The target is a transcriptional repressor from the Asgard group.

Target sequence: MKPQKEDVARILRENGYRATSQRLAIYEALRTADSHPTVAAVHESVAEEHPTISLATVYKTLQIFTKVGLAREMALKEESTRYDLRDEAHINLICNMCGKIQDVFCENLRDINNAIEADTDFKVTGGSFEVYGMCGDCQNKQSE

Starting minibinder: FRRIREALQRLIAFLHRRLGLRFRSIRFEAREEIDPDTGRRSRTLIFILFFEGGFYVRMERFSN

The two are predicted to dock like this:
Amino acid sequence: MKPQKEDVARILRENGYRATSQRLAIYEALRTADSHPTVAAVHESVAEEHPTISLATVYKTLQIFTKVGLAREMALKEESTRYDLRDEAHINLICNMCGKIQDVFCENLRDINNAIEADTDFKVTGGSFEVYGMCGDCQNKQSE
Amino acid sequence: FRRIREALQRLIAFLHRRLGLRFRSIRFEAREEIDPDTGRRSRTLIFILFFEGGFYVRMERFSN
């Protein structure tokens, strides 16, 4: 379940950040995105309402979201970092060849969080789960 | 670390059943970071599971 706007503002303030209208708009762009957007895609979406917003401001805000557990970076091959809202129940399948991202639901992730908290003093406040490999399309091309 | 191991074994079985991945090895890393703006300590656990065919899984868990 993804946090609502009011929860986002509270989380930002609790972590020492101002909950500016620009930052809230950036979060909403992530929440409403149909895909895993790049910094540029988020900036383009937010610029409709905030036309003077810089790419640097968007990038800095996304970094803040990752620090406070509202979002996560998805490290892909050299060109584009993508962002996704935190969701403890899904896995991102990432093709190393073409960059395609698919999502798979996996309830076992909660089991892992629970096990970490049971075996250590580590309290899980967020995370990511990425599977890197080669998608079926790329595998078919390679075997031809 | 018995509970963590058992949970990882179940995850590996899920990935095998759902995606056909065959487990090879695992690497664990832990790192610590202090936010220069707030001074808050954060920790990250990183699990990297390697599978046959060049597939791998990166799983991060954060604590603030």

All structures and binding outcomes here are computed predictions, with no experimental measurements behind them.

The first step is R40N, on the binder's second strand. Arg40 hydrogen bonds to the backbone of target Glu14 and to target Asn15, which it also rests against. Benchmarked against the parent, meaning the best design so far, the variant ranks about equally for predicted binding. Asn40 makes no lasting contact with the target, so the arginine's hydrogen bonds probably contribute little. The mutation is not kept.

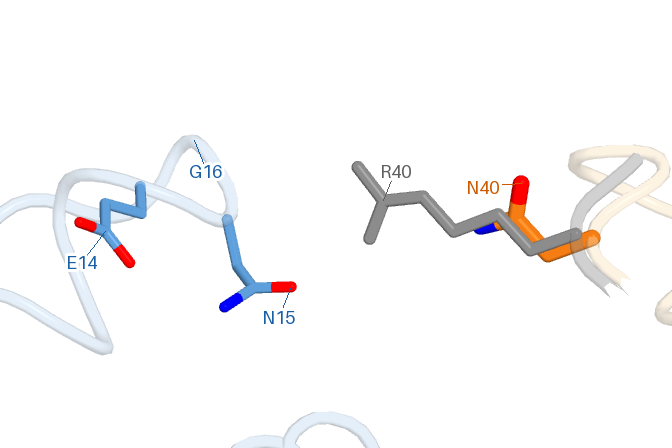
R40N beside target Glu14 and Asn15, with the old side chain in gray, the new one in orange and target residues in blue. Here and below, any dashes link polar atoms that lie close in one sampled model; the text counts only contacts that most of the models share.

The next step pairs R18I on the helix with V57I on the third strand. Arg18 lies against target Val104, and Val57 against target Phe129 and Val131. Carrying both mutations, the binder is predicted to bind worse than the parent. The complex cannot be placed reliably, so there are no new contacts to interpret and neither mutation can be blamed alone. Both are dropped.

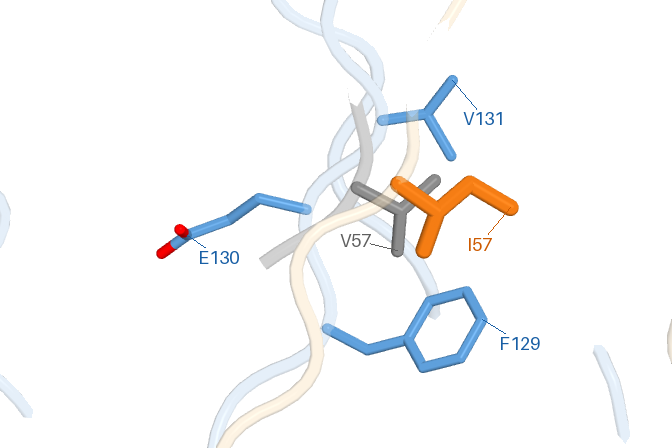
V57I with target Phe129, Glu130 and Val131.

R2H changes the start of the helix, where the backbone of Arg2 hydrogen bonds to target Asp119. In the prediction, it makes the binder bind no differently. His2 keeps that bond, as you would expect of an interaction made by the main chain. Binder Arg3 also picks up target Ala118, and binder Phe62 target Arg86, without evident benefit. The parent stays.

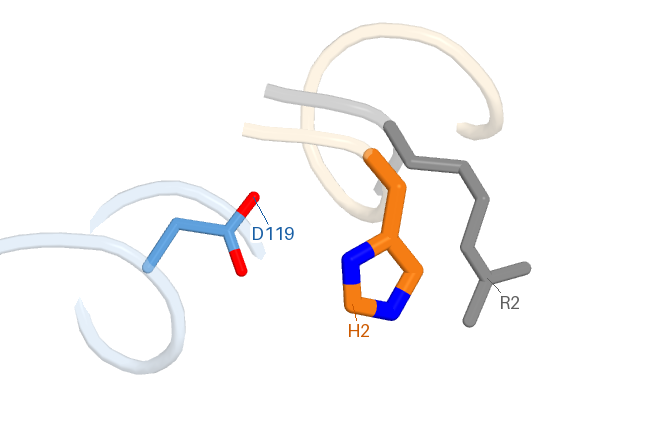
R2H next to target Asp119.

E60Q sits on the third strand, where Glu60 pairs backbone to backbone with target Ser128. As modeled, it appears to leave binding unaffected. Gln60 preserves the pairing and adds another hydrogen bond to Ser128. A new polar contact often does little more than replace one with water, which may be the case here. Glu60 is retained.

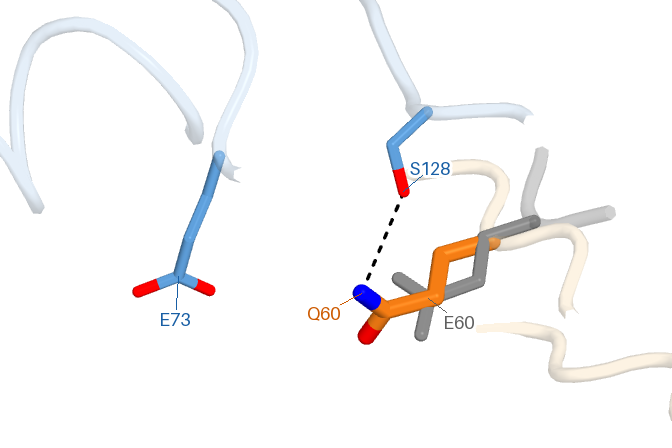
E60Q with target Glu73 and Ser128.

A7R replaces a helix alanine that sits against target Ile112. Compared with the parent, this variant ranks lower for predicted binding. No dependable bound arrangement emerges, so the reason is a guess: the helix may lie too close to the target here to accommodate a long, charged side chain. Ala7 stays.

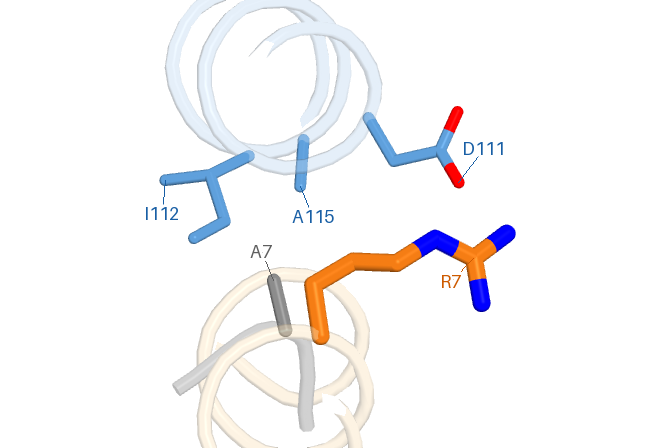
A7R with target Asp111, Ile112 and Ala115.

Y56W and S63D come together, toward opposite ends of the third strand. Tyr56 pairs with the backbone of target Tyr132 and leans on that residue, while Ser63 touches target Phe122 and hydrogen bonds to the backbone of target Lys123. With these mutations, the binder is expected to bind better than the parent.

Trp56 and Asp63 keep all of those interactions. Asp63 now also packs against Lys123, and the backbone of binder Asn64 gains a hydrogen bond to target Thr125. A broader ring against Tyr132 could help, as could an acidic group near a lysine, but this step cannot separate the two. Both mutations go into the new parent.

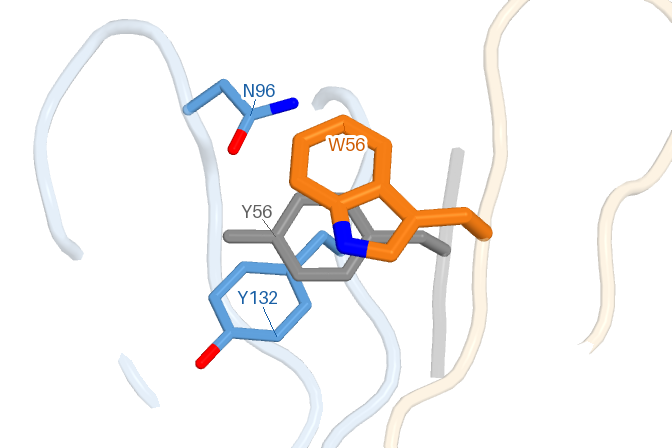
Y56W with target Asn96 and Tyr132.

R43S is on the second strand, where Arg43 forms a salt bridge with target Asp121 and lies against target Phe122. The computed verdict is that it makes the binder bind worse. Ser43 still touches Phe122, but the salt bridge is gone, as is the hydrogen bond from binder Asp63 to target Lys123. A new salt bridge between binder Asp37 and target Lys67 apparently does not compensate. Arg43 probably helps secure this target loop, and it is retained.

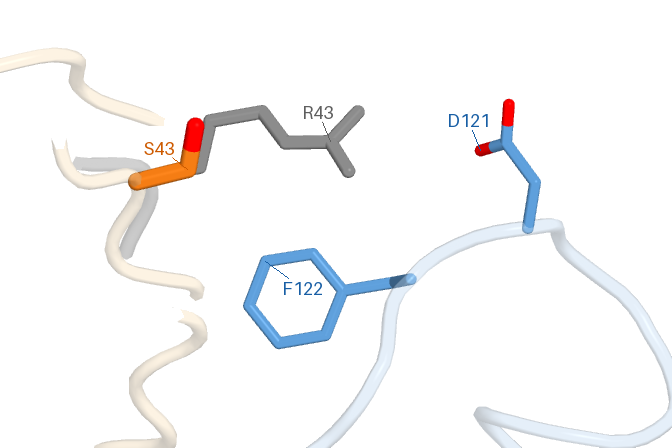
R43S beside target Asp121 and Phe122.

F55W alters a third-strand residue whose only partner is target Gly133. Modeling suggests that it enhances binding. Trp55 spreads across target Val131, Tyr132 and Gly133. Glycine has no side chain and tends to leave an open patch on a strand, which the larger indole ring probably covers more fully. The mutation is carried forward.

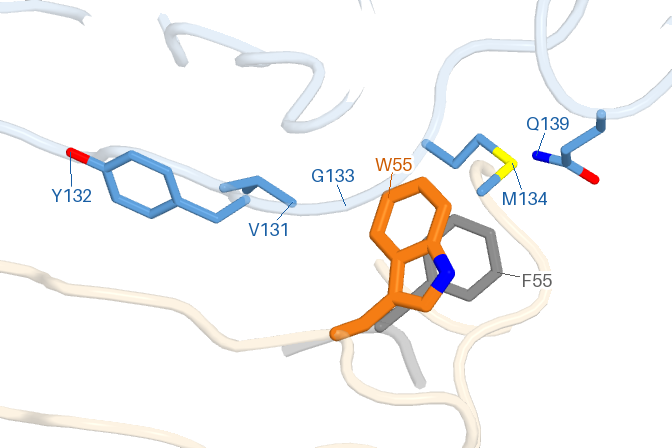
F55W with target Val131, Tyr132, Gly133 and Met134.

F14W makes the same exchange on the helix, where Phe14 contacts target Cys106. Set against the parent, the variant ranks higher for predicted binding. Trp14 holds on to Cys106 and also reaches target Ile91, Val104 and Asn108. The likely gain is burial of a largely nonpolar patch that phenylalanine only partly covers. Trp14 joins the parent.

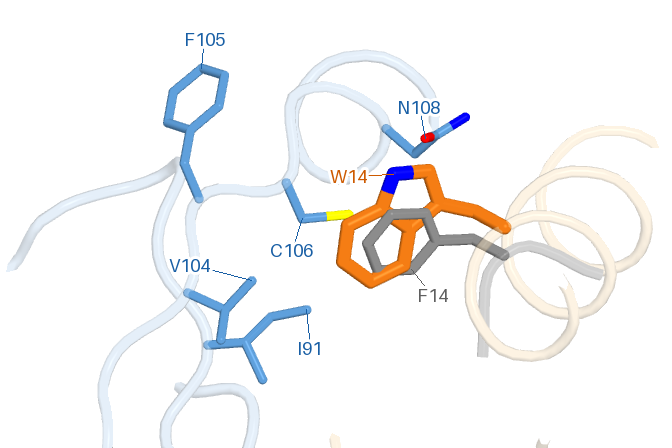
F14W among target Ile91, Val104, Cys106 and Asn108.

N64R changes the binder's C-terminal residue, whose backbone hydrogen bonds to target Thr125. Carrying it, the binder is predicted to bind much like the parent. Arg64 keeps that bond and adds one to the backbone of target Thr66, but it also brings its positive charge close to target Arg86. The two effects may cancel, or this terminal side chain may simply matter little. Asn64 stays.

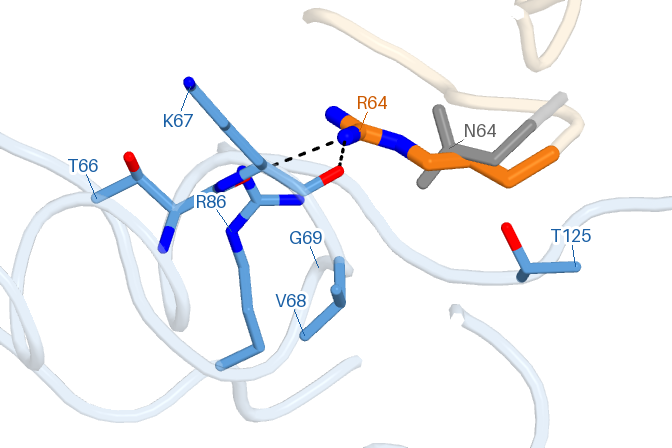
N64R with target Thr66, Arg86 and Thr125.

V57F returns to the third-strand valine that faces target Phe129 and Val131. By prediction, it makes the binder bind far worse. Phe57 itself touches more of the target, adding Ile91 and Glu130. Elsewhere, though, binder Leu8, Leu11 and Phe47 lose their contacts with target Ile112, Phe129 and Ile116, respectively. The ring seems to act as a wedge, gaining local contact at the expense of the surrounding hydrophobic core. It is rejected.

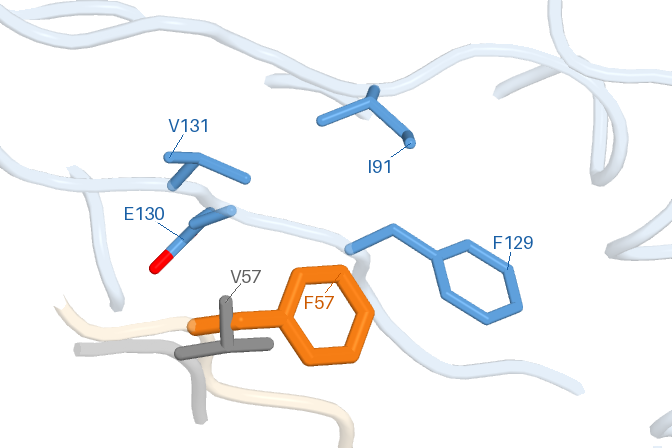
V57F with target Ile91, Phe129, Glu130 and Val131, the old binder overlaid on the new pose.

R61Y lies further along that strand, where Arg61 rests on target Ile116 and hydrogen bonds to the backbone of target Ser128. In the model, it appears to impair binding. Tyr61 touches target Ile112 and Ile116 but loses the hydrogen bond, and binder Ala7, Leu8 and Phe47 lose contacts with the target helix. A rigid ring probably cannot reproduce arginine's combination of a flexible nonpolar stem and a far-reaching polar tip. The parent is unchanged.

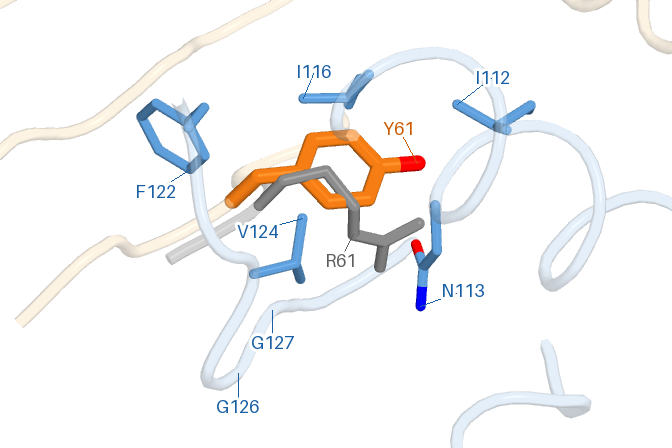
R61Y with target Ile112, Asn113, Ile116 and Val124.

L45T and F47Y are made together on the second strand. Leu45 and Phe47 both contact target Ile116, and Leu45 also meets target Phe122. Benchmarked against the parent, the double mutant ranks far lower for predicted binding. Its position on the target is too uncertain to read contacts from. Each mutation brings a hydroxyl to a greasy patch, which is plausibly costly, but their separate shares are unknown. Neither is kept.

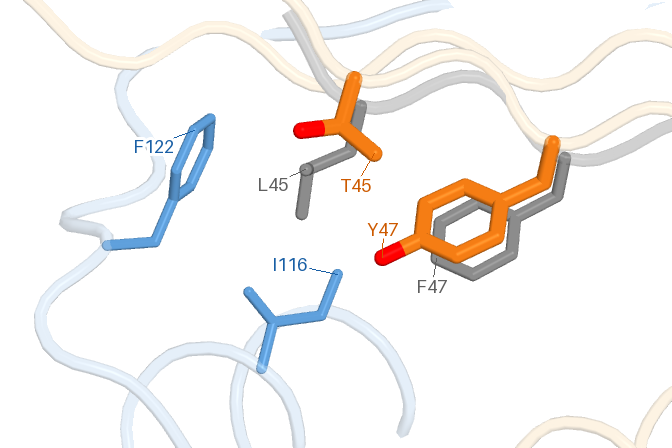
L45T and F47Y with target Ile116 and Phe122.

R61N puts a different residue in place of the arginine that spans target Ile116 and the Ser128 backbone. With this mutation, the binder is expected to bind far worse than the parent. Asn61 still touches Ile116 and hydrogen bonds to target Asn113, but it makes no bond to Ser128. Both replacements at this position lose that bond, which suggests that arginine's reach matters, although the contacts do not explain why asparagine costs so much. Arg61 remains.

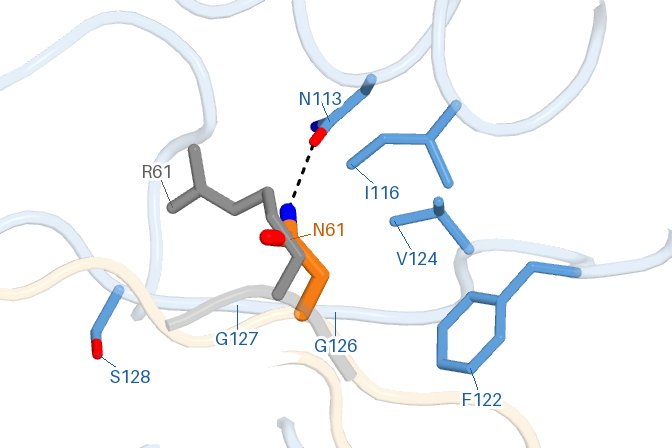
R61N with target Asn113, Ile116 and Ser128.

V57A again changes the valine lying against target Phe129 and Val131. The prediction is that it makes the binder bind better. Ala57 keeps both partners, while binder Leu11 gains contact with target Leu109. A smaller side chain probably lets the surrounding surfaces settle closer together. That fits the large penalty for phenylalanine and is compatible with the isoleucine result, though that one involves a second mutation. Ala57 is carried forward.

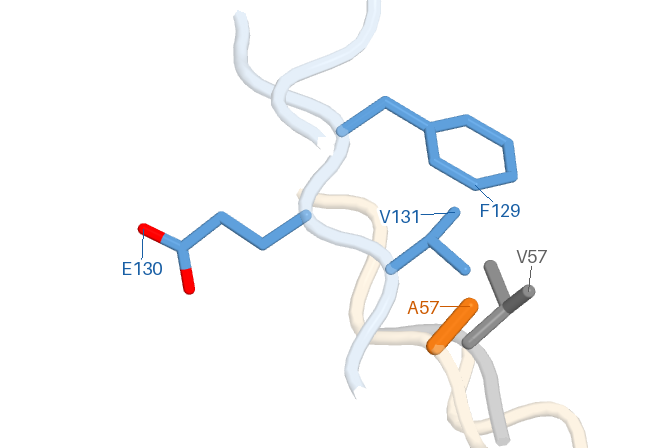
V57A with target Phe129, Glu130 and Val131.

F1M changes the binder's N-terminal residue, which leans on target Thr120. As modeled, it has no appreciable effect on binding. Met1 gives up that contact, and its backbone hydrogen bonds to target Asp119 instead. This looks like an even trade at a tolerant chain end, and Phe1 stays.

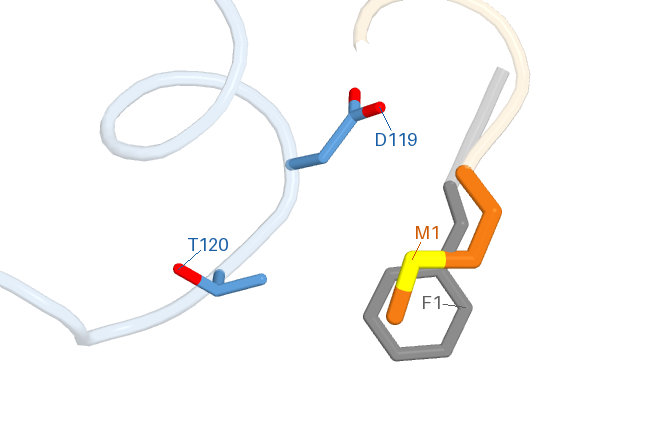
F1M beside target Asp119 and Thr120.

T38V is in a binder loop, where Thr38 only grazes target Asn15. Next to the parent, the variant ranks about the same for predicted binding. Val38 has no consistent target contact, so there is probably little to gain or lose here. It is not adopted.

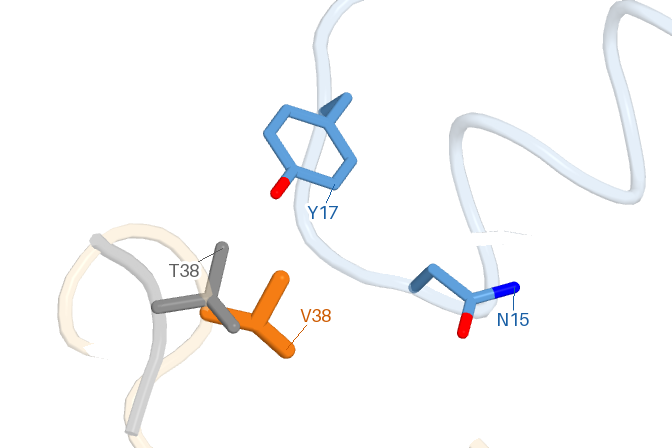
T38V with target Asn15 and Tyr17.

R40K revisits Arg40, which in this parent hydrogen bonds to the backbone of target Glu14. Carrying lysine there, the binder is predicted to bind like the parent. Lys40 keeps the charge but finds no stable partner. As with asparagine, losing the contact seems to cost nothing, and the parent stands.

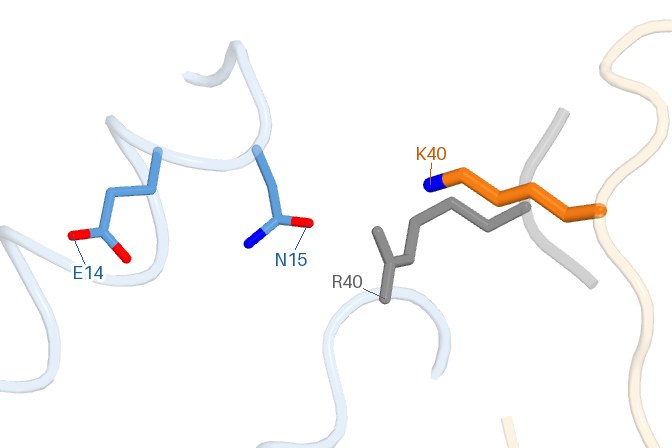
R40K with target Glu14 and Asn15.

The best design overall carries F14W, F55W, Y56W, V57A and S63D. It ranks far above the start for predicted binding, and its interface is modeled with confidence.

Final sequence: FRRIREALQRLIAWLHRRLGLRFRSIRFEAREEIDPDTGRRSRTLIFILFFEGGWWARMERFDN

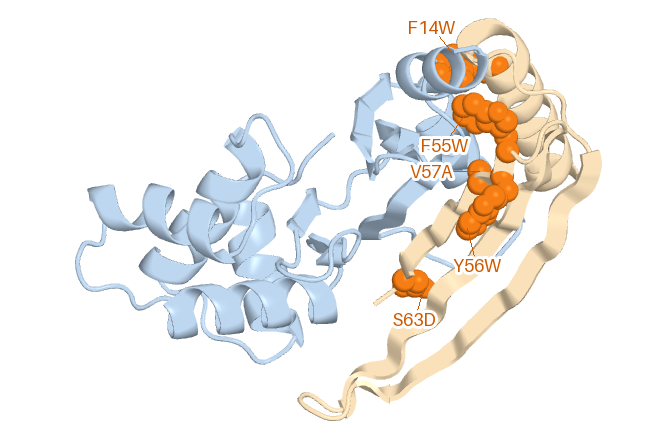
The whole final complex, with the target in pale blue, the binder in pale orange and side chains that differ from the start as orange spheres.

For this target, the predictions favor a binder that pairs a strand with target residues Thr125 to Tyr132 and packs a snug hydrophobic core beside it. Binder positions 56, 58, 60 and 62 supply the backbone pairing. Binder Ala7, Leu8, Leu11, Leu45, Phe47 and Met59 cover target Ile112, Ile116, Phe122 and Phe129. Within that core, alanine is the preferred residue of those tried at positions 7 and 57. Large aromatics are favored where there is more surface to cover, with tryptophan at 14 over target Ile91, Val104 and Cys106, and at 55 over target Gly133. Binder Trp56 and Asp63 are supported only as a pair.

Among polar contacts, the predictions favor arginine at 43 for target Asp121 and at 61 for the backbone of target Ser128. Binder Arg3 and Arg10 also form salt bridges, to target Asp119 and Asp111, though no step tests them. The substitutions tried at binder positions 1, 2, 38, 40, 60 and 64 make little difference. What the predictions disfavor is bulk at 7 or 57, replacing the arginine at 43 or 61, and making 45 and 47 more polar together.